# Fitting a nanobody to the loops of a DUF192 protein

How does a binder grip a surface made mostly of loops, where greasy side chains lie among charges and exposed backbone? It has to cover the nonpolar parts while offering polar groups something in exchange for their water. That is the problem at this site on a DUF192 domain-containing protein from a Gammaproteobacteria bacterium.

Target: MLTMMMSSLRGVALALLMSMLPLAVAQSEQILDLASFPRGTLRVESARGPHQFEVWIADDENRQRQGLMYVRDLPANQGMLFINPEPRPSSFWMKNTYIALDMLFIDARGRIVAIYPERKPLSLTPVGPDTPVLGILELRGGEAAARGIRRGDRVVHPAFR

Starting nanobody: QVQLVETGGGLVQPGGSLRLSCTASGFKFSWRALTWYRQAPGKQRELVAVIMPNGNDTNYTDSVRGRFTISRDNTKNMVYLQMNSLKPEDTAVYYCNVDNDSSWGQGTQVTVSS

Predicted starting complex, target first:
Amino acid sequence: MLTMMMSSLRGVALALLMSMLPLAVAQSEQILDLASFPRGTLRVESARGPHQFEVWIADDENRQRQGLMYVRDLPANQGMLFINPEPRPSSFWMKNTYIALDMLFIDARGRIVAIYPERKPLSLTPVGPDTPVLGILELRGGEAAARGIRRGDRVVHPAFR
Amino acid sequence: QVQLVETGGGLVQPGGSLRLSCTASGFKFSWRALTWYRQAPGKQRELVAVIMPNGNDTNYTDSVRGRFTISRDNTKNMVYLQMNSLKPEDTAVYYCNVDNDSSWGQGTQVTVSS
Repeated sequence: MLTMMMSSLRGVALALLMSMLPLAVAQSEQILDLASFPRGTLRVESARGPHQFEVWIADDENRQRQGLMYVRDLPANQGMLFINPEPRPSSFWMKNTYIALDMLFIDARGRIVAIYPERKPLSLTPVGPDTPVLGILELRGGEAAARGIRRGDRVVHPAFR
Repeated sequence: QVQLVETGGGLVQPGGSLRLSCTASGFKFSWRALTWYRQAPGKQRELVAVIMPNGNDTNYTDSVRGRFTISRDNTKNMVYLQMNSLKPEDTAVYYCNVDNDSSWGQGTQVTVSS
């Protein structure tokens, strides 16, 4: 009776070792599929009129770390909106980013406080204003200039007041 | 106001090592990316290494990858550059910086010479 129970305990220990394999699969989830990101729309109100974009939402640390890394094409009417849990200074780079991007930094009221246009693919130079921001909008490089989007313009999205 | 103070430079032989330190103040250190740049005589200032706020995301220019290591201590507001296997072409004034800010410290001279 006791020997059979010890044999069952060895089987349980082996099953516990087999259960360690899912941890390796869980670590592979650090490379997220862009299709898994929440989607939304936003509008930028410029002197040349409104501009609507379809955006992926990066609202947690893992999504924000990946951003638009590995993306090879970004349509002119699409982008990514990064949303901080609260206003804070934020630093952004072009690590593993193959396309040129415009980076628009947005305060809690939806005002664009800084634009870093046409960030060079794979550039490691980090950018960001010292002022607190709630959101960052990444667009195809050159899109802000082409649409006449400027610092001071308002971004309309539920994240901003 | 942003203040950056670099230390740890000096004269070293090829193959030697140095550890640079930067004390930073006047901004929210733990939220910002920190960088090391260098400027050799007659050359433009170039990025050497970058470290993101979480301390885990780093990158390097190709000429130093595998030889230099950037790190940070958010509790002390310090960023470091460990430089190993130094070469004469690493001779430069080294600067730390916060993001792409225009505020610069005095820098620290690194000279690699036999």

Numbering runs sequentially along each chain, without an antibody scheme. Initially, the binder's CDR1 meets target R88, P89, S91 and D130, CDR2 faces target R65, W93 and L124, and CDR3 lies along target T125 to V127.

Each design modifies the template, meaning the best design so far. All structures and outcomes here are computed, and none has been confirmed by experiment.

## 1. T58→H

Suppose someone swaps in T58→H in CDR2. Is that an upgrade for binding? Yes, a predicted upgrade, and it becomes the template. Both threonine and histidine only graze target W93 and K95, so the contacts do not explain the gain.

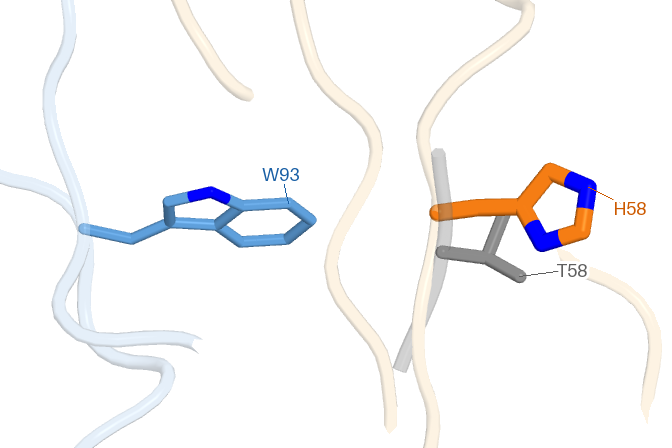
T58→H near target W93, with the old side chain gray, the new one orange and the target blue. The close-ups each come from a single predicted structure, whose polar contacts are dashed; some don't hold up in repeat predictions, and the text doesn't count them.

## 2. R32→N

What's the verdict on R32→N in CDR1? Unfavorable: much weaker predicted binding. Arginine forms a salt bridge with target D130 and a hydrogen bond to the backbone of target G128. The shorter, neutral asparagine makes neither, and binder D99 also loses its packing against target V127. Leaving D130 without a firm partner probably contributes.

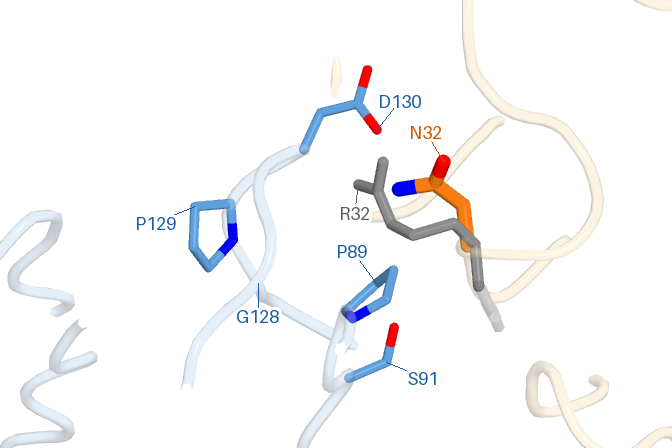
R32→N beside target S91, G128 and D130.

## 3. K28→T/G55→N/D57→E/D99→N

If K28→T/G55→N/D57→E/D99→N is built, does it beat the template? Most likely yes, by prediction, and all four substitutions carry forward.

In CDR3, N99 keeps aspartate's contacts with target S91 and V127 and adds a hydrogen bond to the G128 backbone, plausibly because an amide can donate one. In CDR2, E57 lies against target R65 and W93, with the salt bridge moving from R65 to K95. Binder T28 and N55 only brush the target. No single substitution can claim the gain.

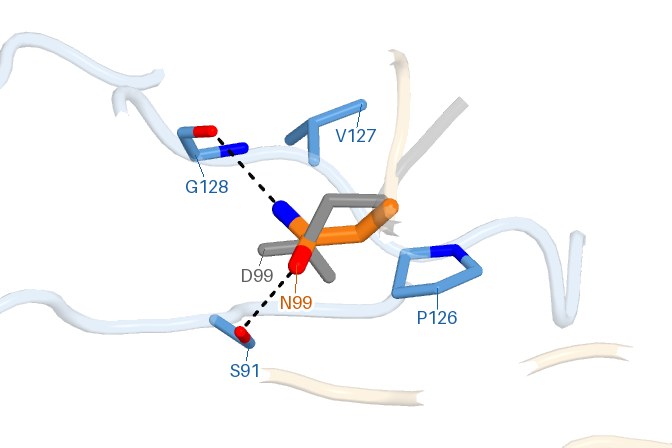
D99→N with target S91, V127 and G128.

## 4. V50→Y/N99→G

Would swapping in V50→Y/N99→G be an upgrade? No, it is a large predicted downgrade. In the template, V50 of CDR2 rests against target W93 and P126, while N99 bonds to target S91 and G128. Tyrosine may crowd the first spot, and glycine removes the amide from the second, but the variant cannot be placed reliably enough to tell.

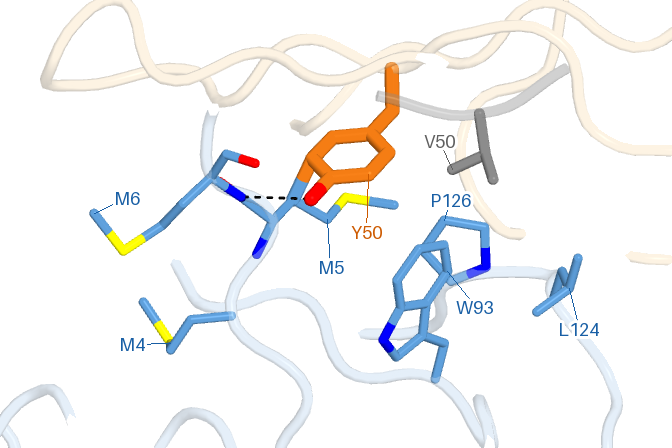
V50→Y with target W93, L124 and P126.

## 5. S30→R/W31→Y/R32→N

What's the verdict on S30→R/W31→Y/R32→N, all in CDR1? Favorable: stronger predicted binding, and a new template.

Binder position 30 has no lasting contact either way, and Y31 covers target R88 and P89 as tryptophan does. N32 replaces arginine's contacts with a hydrogen bond to target D130. Binder T28 now bonds to D130 too, and E57 gains a salt bridge to target R65. Support from T28, absent in design 2, may be why R32→N is tolerated here.

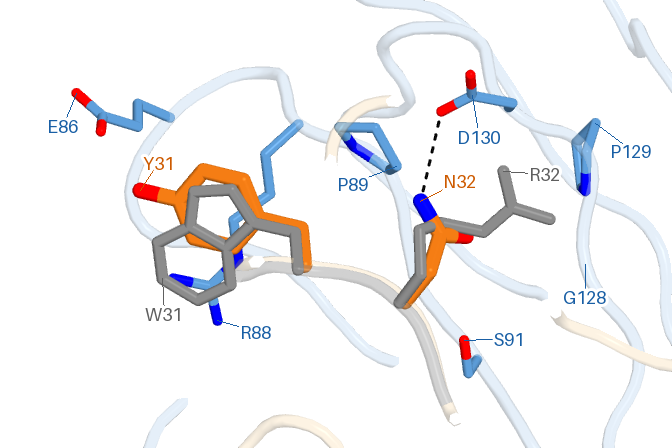
W31→Y/R32→N beside target R88, P89 and D130.

## 6. N99→Y

Would N99→Y in CDR3 beat the template? Probably not; it is predicted to fall short. Tyrosine spreads over target P126 to G128 and bonds to the G128 and P129 backbone, but gives up asparagine's hydrogen bond to target S91. That bond may be worth more than the extra packing.

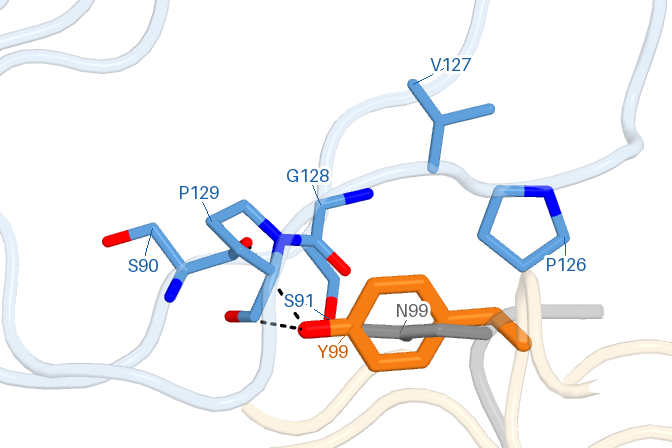
N99→Y with target S91 and P126 to P129.

## 7. G26→R

Suppose CDR1 receives G26→R. Is that an upgrade? No, a computed downgrade. Glycine only skims target D130, and arginine finds no steady partner. Nearby, binder T28 loses its packing against target P89 and its hydrogen bonds to D130. Glycine's backbone freedom may let the loop position T28.

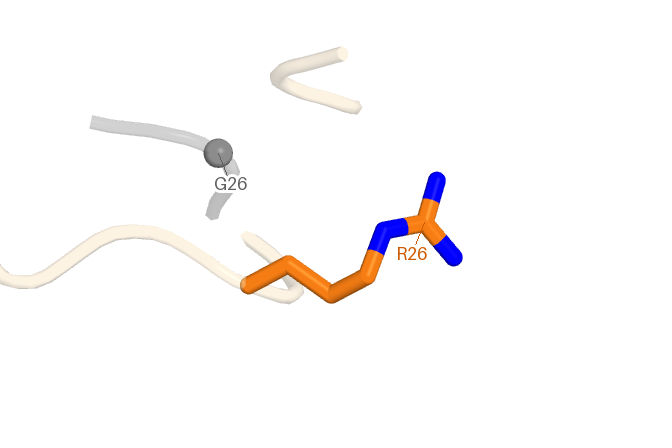
G26→R, with no target residue close enough to draw.

## 8. Y31→W/P53→S

How does binding fare with Y31→W/P53→S? Favorably: it is predicted to strengthen, and this becomes the template. The restored tryptophan in CDR1 covers target R88 and P89, as tyrosine does, while serine in CDR2 gives up proline's contact with target S91. A larger ring or a more flexible loop could help, but the contacts do not settle it.

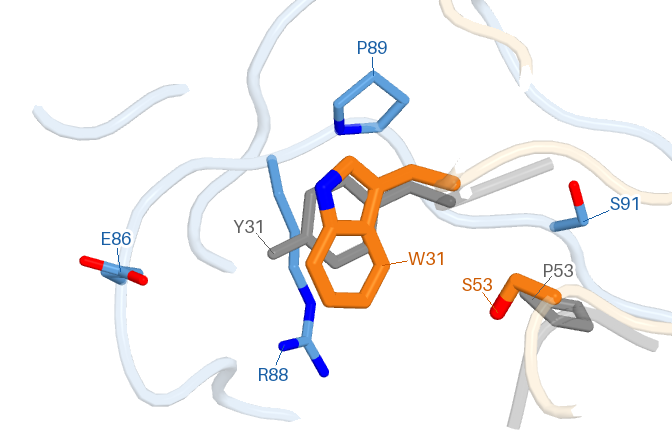
Y31→W/P53→S with target R88, P89 and S91.

## 9. A33→S/N56→T/N100→H

Assuming A33→S/N56→T/N100→H is built, does it outdo the template? Probably not; modelled binding falls short. Binder A33 bonds through its backbone to target S91 and sits against P126, and serine keeps both partners. Binder position 56 stays clear of the target, and position 100 still meets target T125. A hydroxyl may suit the nonpolar proline poorly, though no cause is isolated.

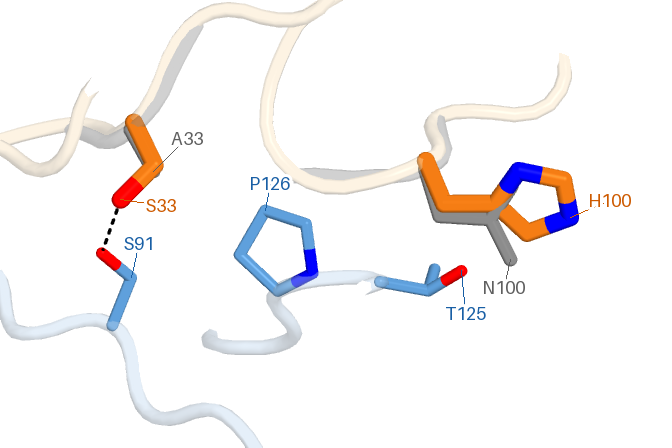
A33→S/N100→H with target S91, T125 and P126.

## 10. F27→Y/A33→V

Is swapping F27→Y/A33→V into CDR1 an upgrade? No, a steep predicted downgrade, with no dependable bound arrangement. In the template, F27 hardly reaches target D130, whereas A33 nestles against target S91 and P126. Branched valine may not fit there, although tyrosine could share the blame.

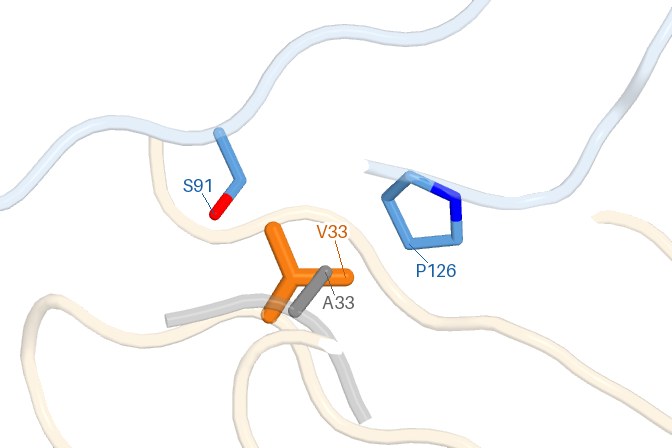
A33→V beside target S91 and P126.

## 11. F27→L/N55→D/E57→H

What's the verdict on F27→L/N55→D/E57→H? Unfavorable: far weaker computed binding. Binder positions 27 and 55 remain marginal to the interface. H57 still leans on target R65 but lacks glutamate's salt bridge, and binder T28 loses a hydrogen bond to target D130. Both polar losses plausibly matter.

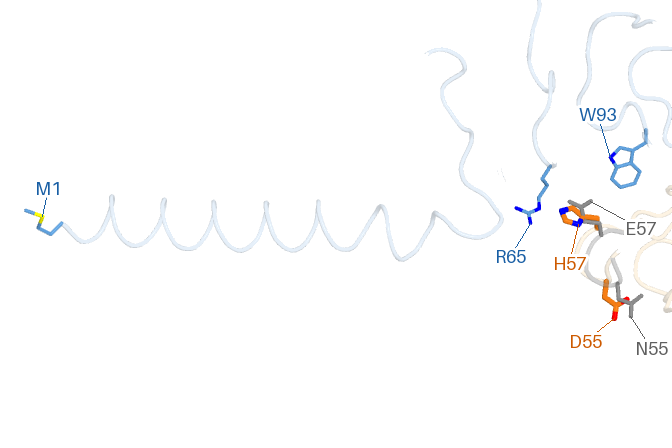
N55→D/E57→H with target R65 and W93.

## 12. G26→L/E57→L

Would a G26→L/E57→L variant beat the template? Probably not; it is expected to fall far short. L57 touches target R65 but cannot pair with its charge. L26 finds no stable contact, and binder T28 again lets go of target P89 and D130. The design seems to combine liabilities from designs 7 and 11.

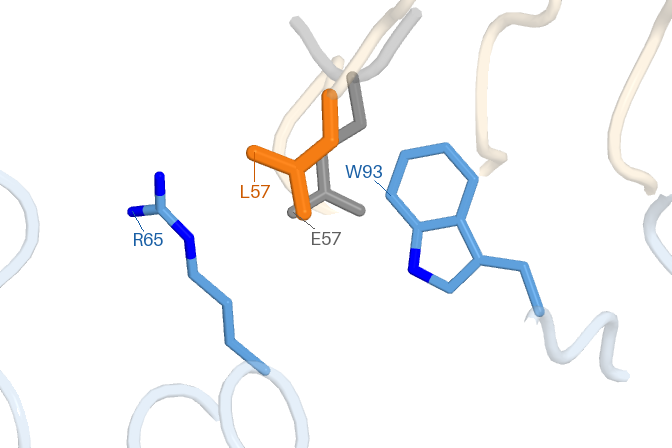
E57→L beside target R65 and W93.

## 13. W31→L/E57→P/N59→K

Suppose someone introduces W31→L/E57→P/N59→K. Is that an upgrade? No, a major predicted downgrade. In the template, W31 covers target R88 and P89, E57 pairs with target R65, and N59 meets target W93 and L124. The variant's placement is uncertain, so the lost ring, lost acid and added positive charge all remain suspects.

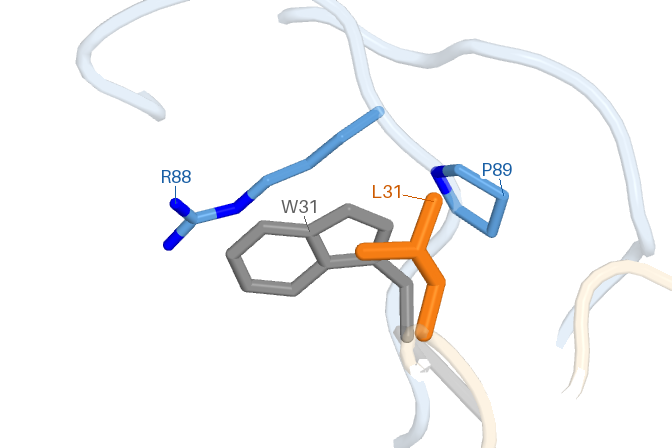
W31→L with target R88 and P89, the variant laid onto the template's pose.

## 14. T28→P/A33→I/N56→R/H58→Q

How does T28→P/A33→I/N56→R/H58→Q fare? Unfavorably: predicted binding is much weaker, and no trustworthy complex emerges. Proline lacks the hydroxyl and backbone NH that threonine can offer target D130, and isoleucine may overfill alanine's place by target P126. Binder positions 56 and 58 have little contact to lose, but cannot be cleared.

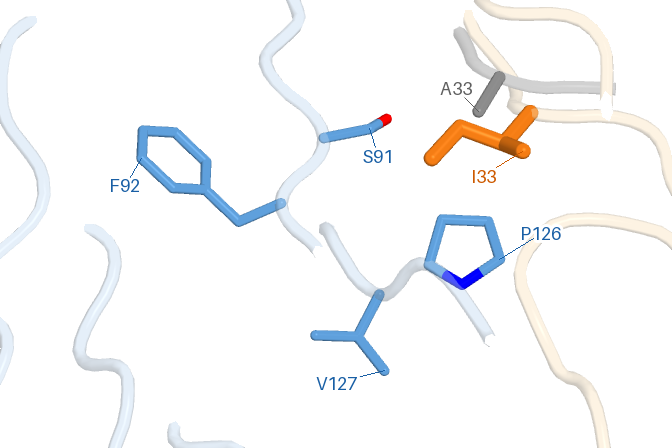
A33→I among target S91, F92, P126 and V127.

## 15. W31→K

If W31→K is built, does it surpass the template? Probably not; the prediction puts it far behind. Lysine keeps contact with target P89 but loses R88, while binder T28 and N99 lose packing against target P89 and V127, respectively. A broad ring likely suits arginine's flat face better than a flexible chain of like charge does.

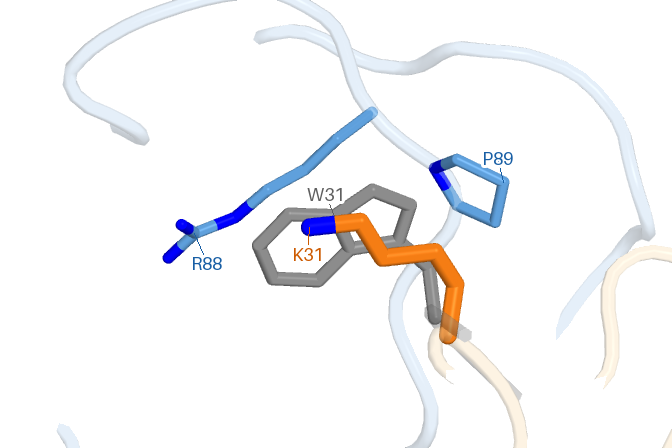
W31→K beside target R88 and P89.

## 16. N32→H/N56→W

Would N32→H/N56→W be an upgrade? No, a modelled downgrade. H32 keeps the hydrogen bond to target D130 and adds packing against P89 and D130. W56 brushes target E61 and R65 from a previously unengaged position. Binder M52, however, loses target F92, suggesting that the added bulk disturbs the fit elsewhere.

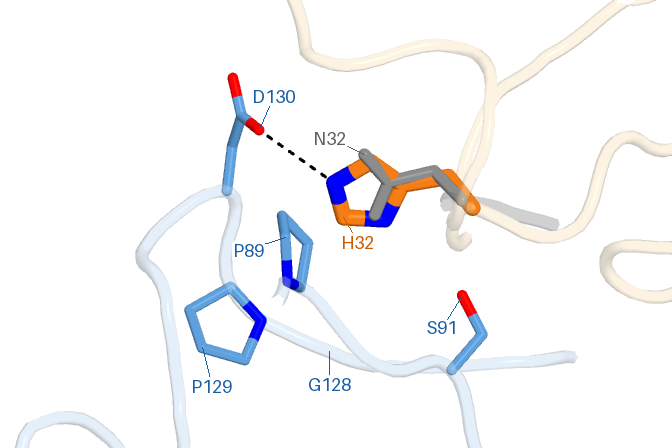
N32→H with target P89 and D130.

## 17. G26→P/N59→Q

What's the verdict on G26→P/N59→Q? Unfavorable: weaker predicted binding. Q59 in CDR2 retains target W93 and L124 and adds K95. Yet binder T28 loses target P89 and D130, as in every design replacing G26, and binder D101 comes close to the like-charged D130. These costs probably outweigh the added contact.

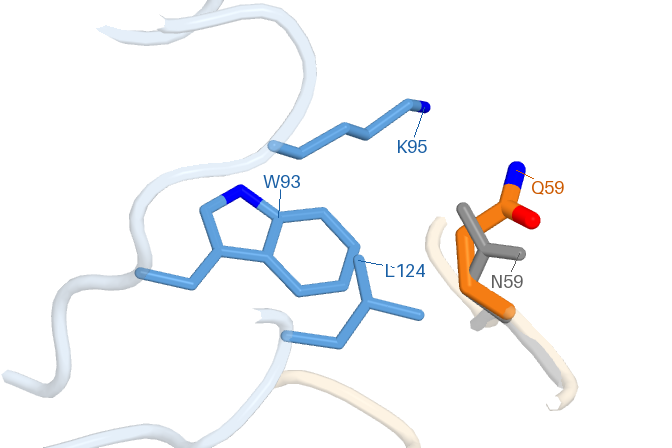
N59→Q with target W93, K95 and L124.

## 18. M52→V/N55→G/H58→F

Would M52→V/N55→G/H58→F, all in CDR2, beat the template? Probably not; it is predicted to fall far short. Binder M52 stretches across target S91, F92 and W93, while N55 and H58 make little contact. Valine may be too short for that span, but without a reliable structure this remains a guess.

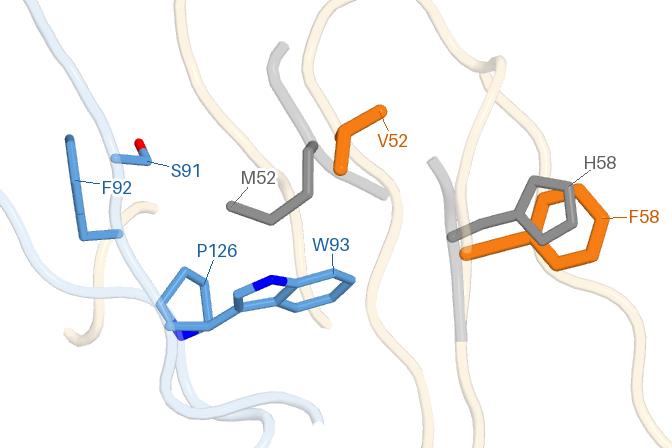
M52→V/H58→F with target S91, F92 and W93.

## What this target wants

Design 8 is the best overall, with a confidently modelled interface and far better predicted binding than the start. It carries K28→T/S30→R/R32→N/P53→S/G55→N/D57→E/T58→H/D99→N.

Final sequence: QVQLVETGGGLVQPGGSLRLSCTASGFTFRWNALTWYRQAPGKQRELVAVIMSNNNEHNYTDSVRGRFTISRDNTKNMVYLQMNSLKPEDTAVYYCNVNNDSSWGQGTQVTVSS

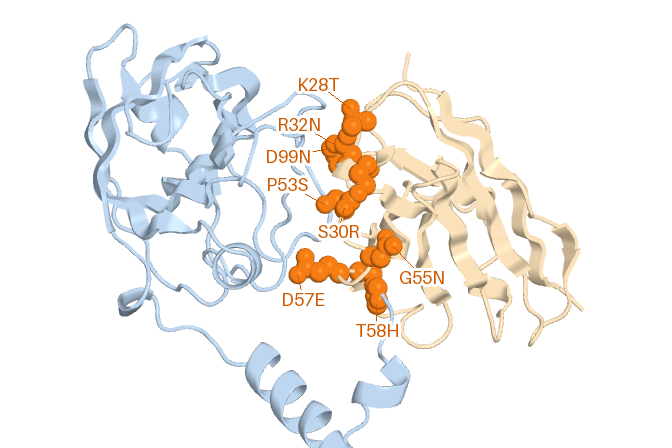
The final complex, target pale blue and binder pale orange, with side chains that differ from the start as orange spheres.

In the binder's CDR1, the predictions favor an aromatic ring at 31 over target R88 and P89, compact hydrogen-bonding residues at 28 and 32 for target D130, and alanine at 33 beside target S91 and P126. Glycine at 26 appears to support this arrangement.

Elsewhere they favor nonpolar V50 and M52 around target W93, an acid at 57 for target R65, and an amide at 99 linking target S91 and G128. Binder T35, L47, N59 and N100 complete the packing along target L124 to P126.

Single substitutions argue against arginine at 26, lysine at 31, tyrosine at 99, and removing R32 when D130 has no other partner. Combined substitutions warn, less certainly, against enlarging 33 or 50, shortening 52, or removing the charge at 57.